# Designing a minibinder against a YCII-related protein

Our target is a YCII-related domain-containing protein from Devosiaceae: MAKFLAIYTGTATATEKAQAEGRVDEAAGMKAWGEWMDANASRVVDPGGPLGKTKKIGPGGVADITNTAAAYMIVEAPDHEAAAEMFRNHAHFTHFPGEGVEVMPILQMPAGD

Our starting design is a 78-residue minibinder: MSLIEQIKEKLLKYAGDNPKRRARIEEHARMLEAYRRQARAGRPDAELLAQVEWHAMVLPGSNDILIRLFFEFLDQFR

This is the structural model for those sequences.
């Protein structure tokens, strides 16, 4: 089993627009998210959390920037394709106005001895 | 019993003896209390609400009673 970082992507603008238009059934979305947790809890290493504002540090110093990273989670799976498959049809983008989920391996040092 | 106490008690019932899960439930209850104070004072914090919403999605699973209690809690301030 390897570990993967999942970045939930979306924008505040898309969320505000969907809510203002009454297009979000929050109870159904929360139910669907909960069903995902019921099915996948044994593979969730860190249930994660929402991400706040972003500072970018580079050669020009410190800047406040906007990106689409809204939340994170850490999961285990046998490979990258299996980790991505965990998030197929996730409520984040089927019930809530999320953009998607970006899944990437957390590269780890080999087990010692 | 307040809505926060009802949510916490029911989550703890399902957590069993898992110390990490119990600690996260205690944190969630503190966040709900903090959000209630801010909302009653007319100064709700969007980042705290995001944390509260995240915990409400990941802690109760598909439990219909917990989902309903959470929306009853939020409806007090909408």
């Amino acid at each position: 089993m390897a570990k993967f970082l999942a970045i939930y992507t979306g924008t505040a603008t898309a969320t505000e627009k969907a809510q203002a238009e009454g297009r979000v059934d929050e109870a159904a979305g929360m139910k669907a998210w909960g069903e995902w947790m019921d099915a996948n809890a044994s593979r969730v290493v860190d249930p994660g959390g929402p991400l706040g504002k972003t500072k970018k540090i580079g050669p020009g110093g410190v800047a406040d920037i906007t990106n689409t990273a809204a939340a994170y989670m850490i999961v285990e799976a046998p490979d990258h394709e299996a980790a991505a498959e965990m998030f197929r049809n996730h409520a984040h983008f089927t019930h809530f106005p999320g953009e998607g989920v970006e899944v990437m391996p957390i590269l780890q040092m080999p087990a010692g001895d | 019993m307040s809505l926060i106490e009802q949510i916490k008690e029911k989550l703890l019932k399902y957590a069993g003896d898992n110390p990490k899960r119990r600690a996260r439930i205690e944190e969630h209850a503190r966040m709900l209390e903090a959000y209630r104070r801010q909302a009653r004072a007319g100064r709700p914090d969007a980042e705290l609400l995001a944390q509260v919403e995240w915990h409400a999605m990941v802690l109760p699973g598909s439990n219909d009673i917990l989902i309903r209690l959470f929306f009853e809690f939020l409806d007090q301030f909408r």

The target site combines a helical stretch from E26 to D38, strand residues including Y8 and A71, and loop residues including P47 to P50 and F96. The binder meets it mainly through helices 3 and 4 and the loop between them.

All structures here are computed, and each change in binding reflects a model's assessment of the interface, with nothing measured. Every candidate is compared with the current lead, initially the starting design.

## A to V at position 56

With valine here in helix 3, predicted binding is much weaker. Alanine only grazes the target's M30, whereas valine presses against it, and the binder's M57 and S62 lose contacts. The branched side chain may crowd its surroundings.

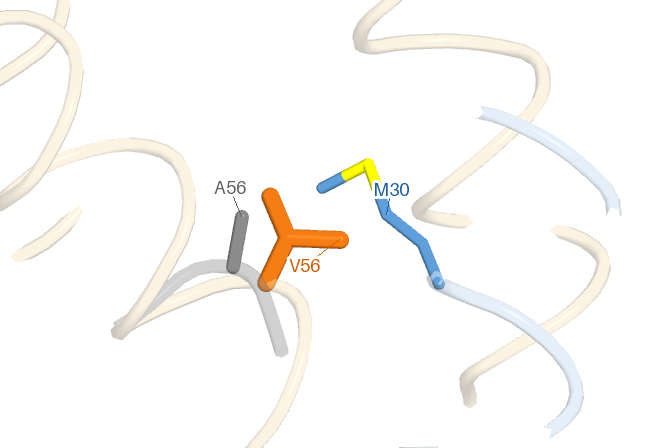
A to V at position 56 near M30, with the old side chain gray, the new one orange and target residues blue. Throughout, dashed lines are the polar contacts of just the one model drawn; the description keeps to bonds found in a majority of the models.

## D to G at position 64

This candidate is far less likely to bind, by the model. D64, in helix 4, lies against the target's K31 and forms a salt bridge with it. Glycine can do neither, and the binder's nearby S62 loses contacts too.

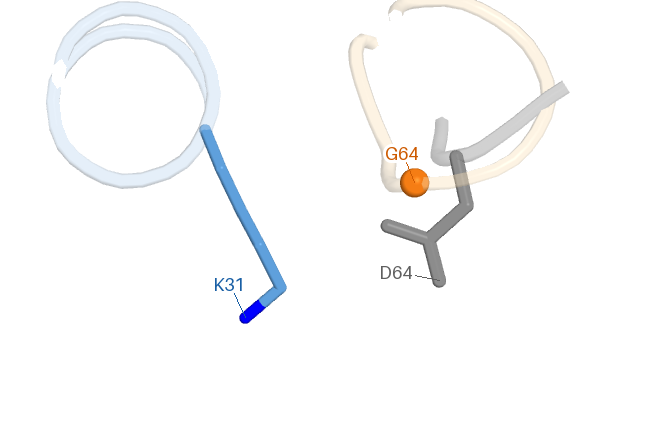
D to G at position 64, with the target's K31.

## A to I at position 56

The predicted effect of isoleucine is strongly negative. Like valine, it leans on the target's M30 while the binder's S62 slips from K31 and E35. Together, these candidates suggest little room for branched bulk here.

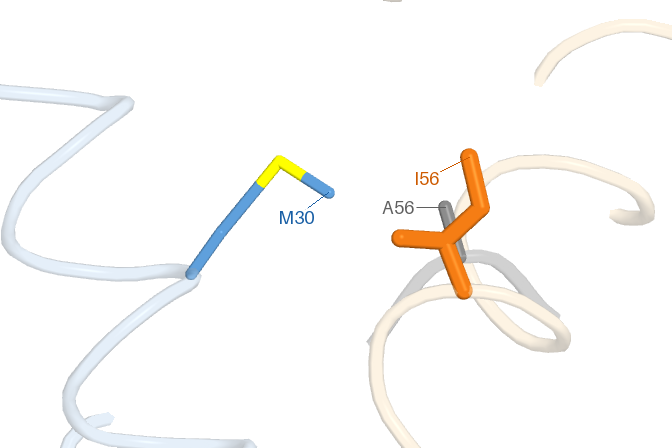
A to I at position 56, with the target's M30.

## G to Y at position 61

The modelled interaction gets weaker with this loop replacement. Glycine just brushes the target's G34 and D38, while tyrosine reaches M30. The binder's S62 and D64 lose close contact with K31, so the ring may disturb the loop's fit.

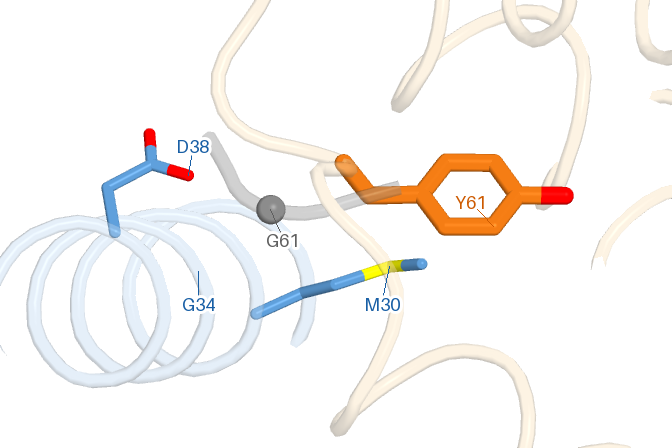
G to Y at position 61, with the target's M30, G34 and D38.

## D to E at position 64

Glutamate gives weaker predicted binding. It preserves the negative charge, but the longer side chain fails to hold the target's K31, and the binder's S62 loosens as well. Charge alone evidently does not ensure a salt bridge.

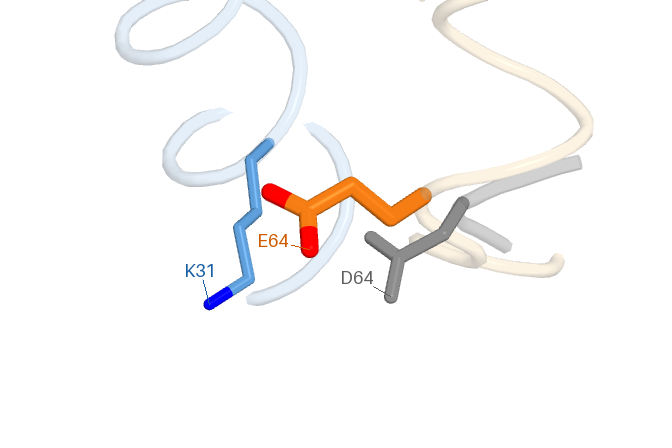
D to E at position 64, with the target's K31.

## V to A at position 58

Shortening this helix 3 residue makes the modelled interaction much weaker. Valine rests on the target's M37 and P47, while alanine hardly reaches M37. It probably leaves a hydrophobic space unfilled, and the binder's S62 also loses its hydrogen bonds to D38.

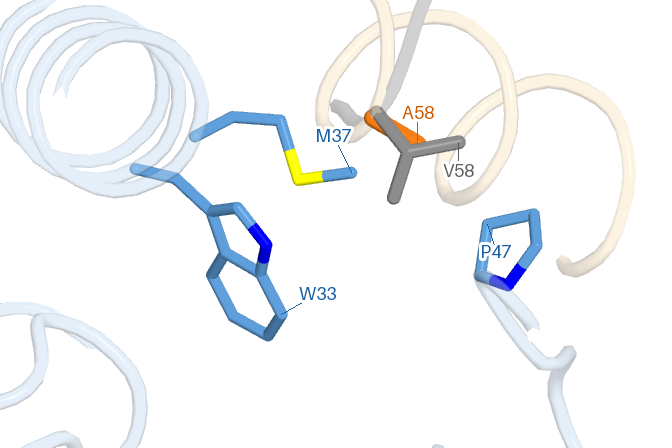
V to A at position 58, with the target's W33, M37 and P47.

## R to F at position 78

The predicted effect is negative. The binder's terminal arginine forms a salt bridge with the target's E26. Uncharged phenylalanine finds no lasting partner, so losing that pairing is the likely cost.

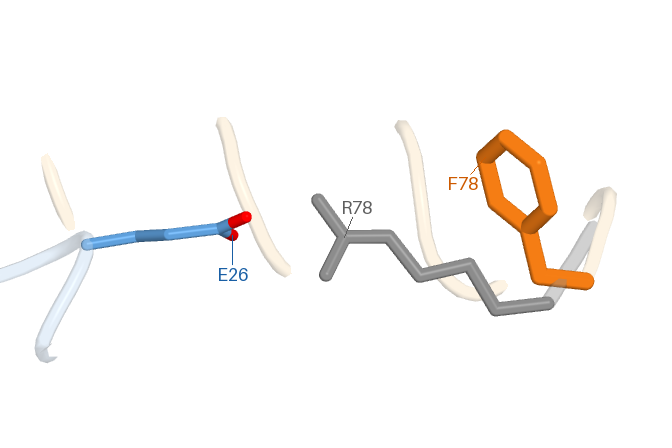
R to F at position 78, with the target's E26.

## H to N at position 55

This candidate is more likely to bind, by the model, and becomes the current lead. Neither residue at this helix 3 position touches the target consistently. The binder's M57 even leaves the target's F96, and D64 sits less snugly on K31, so the contacts do not explain the gain.

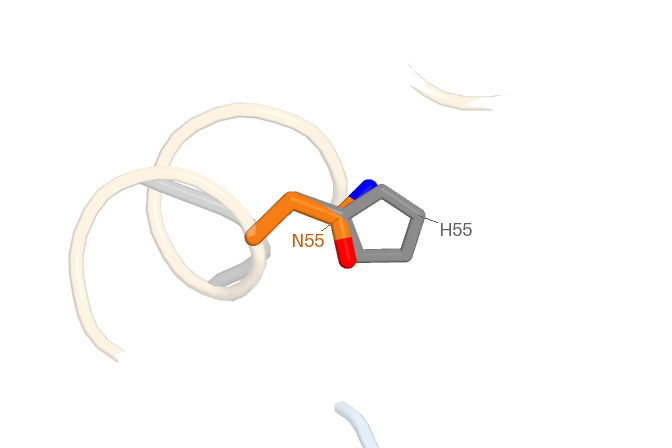
H to N at position 55, with no target residue near enough to draw.

## S to A at position 62

Predicted binding is essentially unchanged, and we keep serine. In this loop, serine touches the target's K31, G34 and E35 and hydrogen-bonds to K31 and D38. Alanine retains the packing and the bond from its backbone to D38, and the binder's M57 regains F96. The hydroxyl appears dispensable.

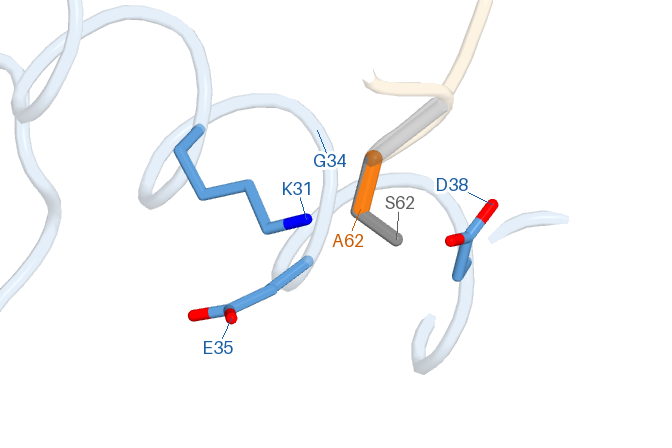
S to A at position 62, with the target's K31, G34, E35 and D38.

## E to K at position 53

Reversing this charge in helix 3 weakens the modelled interaction. Glutamate has no stable partner on the target, whereas lysine forms a salt bridge with E26. However, the binder's R78 loses its own bridge to E26, and S62 lets go of K31. The new pairing seems to compete with the old.

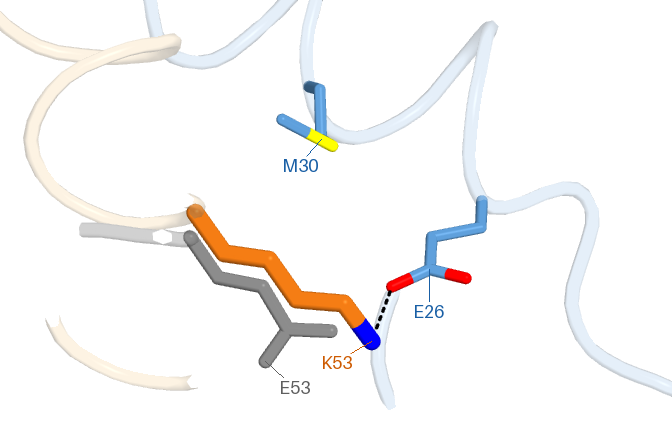
E to K at position 53, with the target's E26 and M30.

## F to L at position 71

Predicted binding is stronger, and this replacement joins N55 in the current lead. From helix 4, leucine covers the target's E26, A27 and M30, just as phenylalanine does. The binder's M57 returns to F96, and D64 settles against K31 again. Perhaps the smaller hydrophobic side chain lets both helices seat more comfortably.

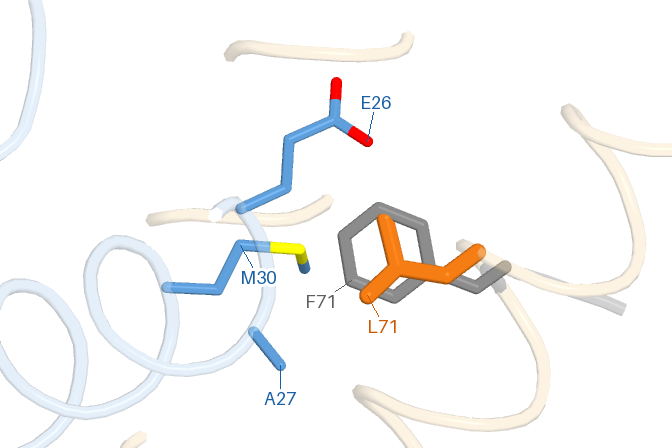
F to L at position 71, with the target's E26, A27 and M30.

## S to A at position 62, alongside L71

The predicted effect is again neutral, so serine stays. Of serine's contacts, alanine now keeps only the packing against the target's E35 and the backbone bond to D38. The others seem to add little here.

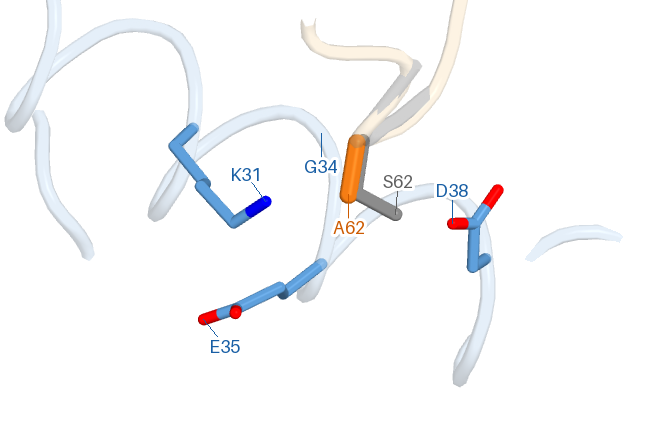
S to A at position 62, with the target's K31, G34, E35 and D38.

## I to D at position 67

The modelled interaction holds about level, and isoleucine stays. This helix 4 residue touches the target's M30 and K31, while aspartate keeps only M30 and makes no salt bridge. The binder's S62 trades several contacts for a backbone hydrogen bond with G34, which may compensate.

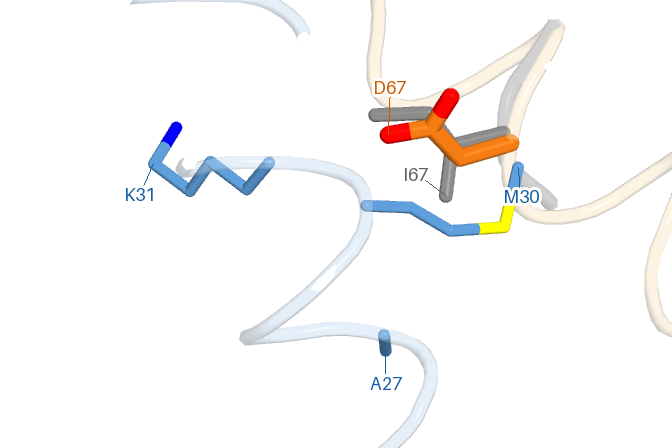
I to D at position 67, with the target's A27, M30 and K31.

## D to E at position 64, alongside N55 and L71

Predicted binding scarcely moves, and we retain aspartate. This time glutamate preserves both the packing and the salt bridge with the target's K31, although the binder's S62 loses its hold on that lysine. Across the replacements at 64, what seems to matter is whether the pairing survives, and that depends on the surrounding design.

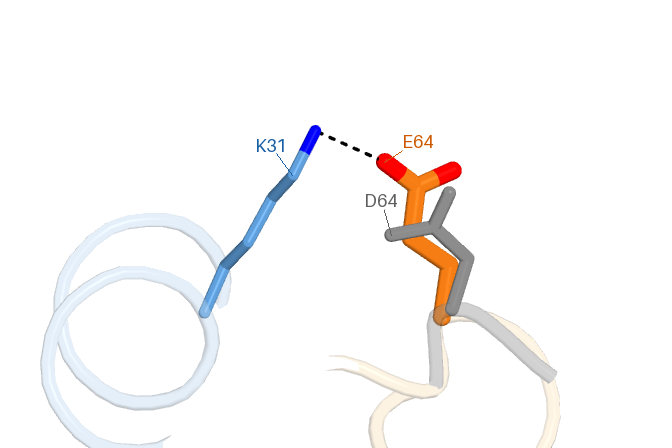
D to E at position 64, with the target's K31.

## W to K at position 54

Lysine makes the candidate far less likely to bind, by the model. From helix 3, tryptophan nestles among the target's Y8, W33, G48, G49, P50 and A71, and hydrogen-bonds to the backbone of P47 and G48. With lysine, the model cannot place the binder reliably. A flexible, charged chain is presumably a poor substitute for a broad ring in this largely nonpolar pocket.

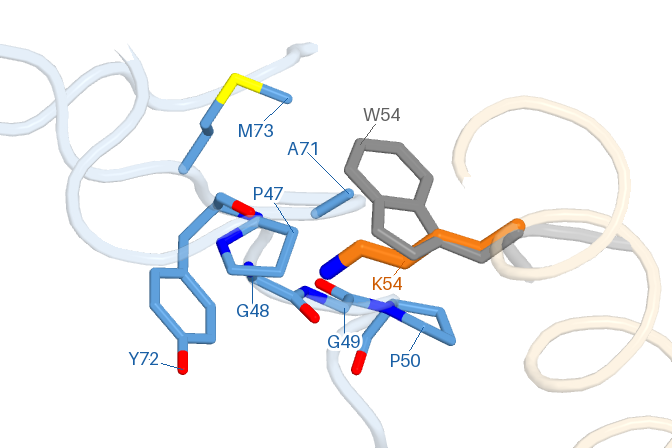
W to K at position 54, laid onto the earlier design's pose, with the target's P47 to P50 and A71 to M73.

## Q to M at position 51

The predicted effect is negligible, so glutamine remains. It only skims the target's P50 from helix 3, while methionine lies against the proline ring. That extra hydrophobic contact brings no clear benefit.

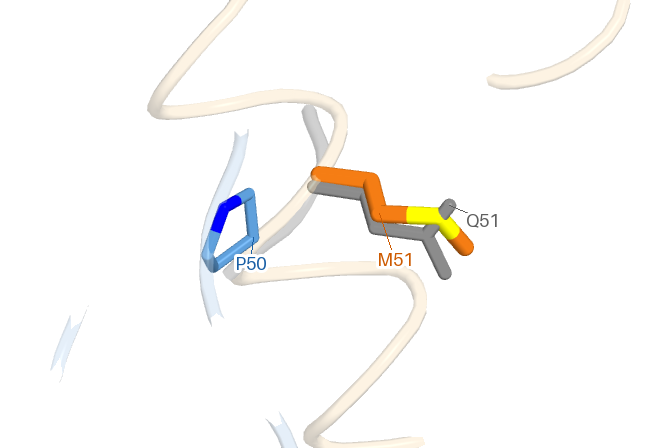
Q to M at position 51, with the target's P50.

## S to V at position 62

With valine, the modelled interaction gets much weaker. Serine's contacts with the target vanish, the binder's D64 loses K31, and new contacts from E53, P60 and N63 do not make up for it. Since alanine is tolerated, branched bulk is a likelier cause than the missing hydroxyl.

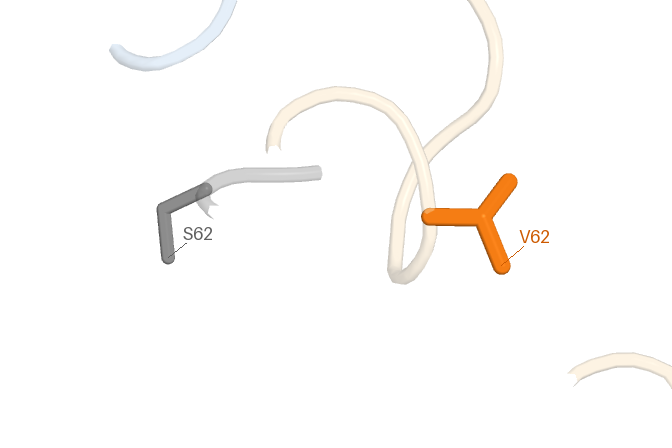
S to V at position 62, with the old binder laid onto the new pose and no target residue near enough to draw.

## V to A at position 58, alongside N55 and L71

Once more, predicted binding is far weaker. Valine sits against the target's M37, but with alanine the binder shifts and position 58 meets P47 instead. The binder's S62 also loses K31 and G34. Valine's bulk appears to help position the neighbouring loop in both backgrounds.

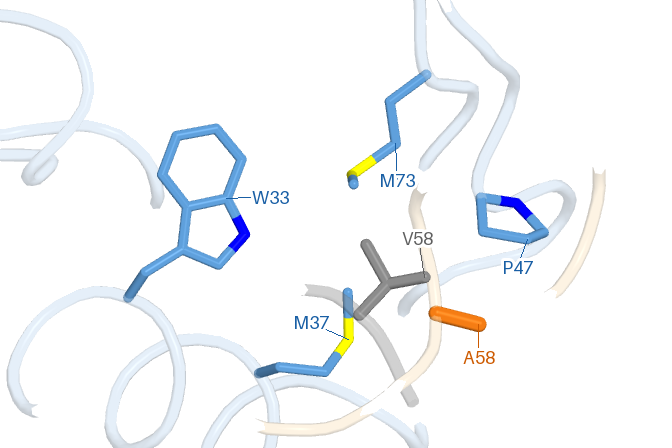
V to A at position 58, with the target's W33, M37, P47 and M73.

## The resulting design

The best design overall carries H to N at position 55 and F to L at position 71: MSLIEQIKEKLLKYAGDNPKRRARIEEHARMLEAYRRQARAGRPDAELLAQVEWNAMVLPGSNDILIRLFLEFLDQFR

Its predicted binding is far stronger than the starting design's, and the model is confident in its interface.

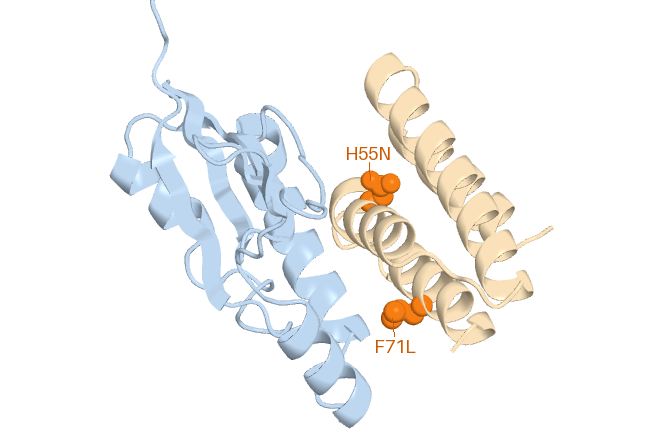
The final complex, with the target pale blue, the binder pale orange and the side chains that differ from the start as orange spheres.

## What this target wants

The predictions favor a hydrophobic centre: the binder's W54 in the pocket by the target's W33 and P47 to P50, with V58 against M37. Around the target's M30, they prefer leucine to phenylalanine at binder position 71, while M57, I67 and F70 complete the patch, though 67 tolerates aspartate. They also prefer asparagine to histidine at 55, for reasons the contacts leave open.

On the polar side, they favor an acid at binder position 64 that reaches the target's K31, most reliably aspartate, and arginine at 78 to pair with E26. Small residues suit the binder's tight spots: alanine at 56, glycine at 61, and serine or alanine at 62.

The predictions argue against replacing W54 with lysine, shrinking V58, adding bulk at those tight spots, or placing a rival positive charge at 53. For this target, a new contact is worth little if it unsettles the ones already there.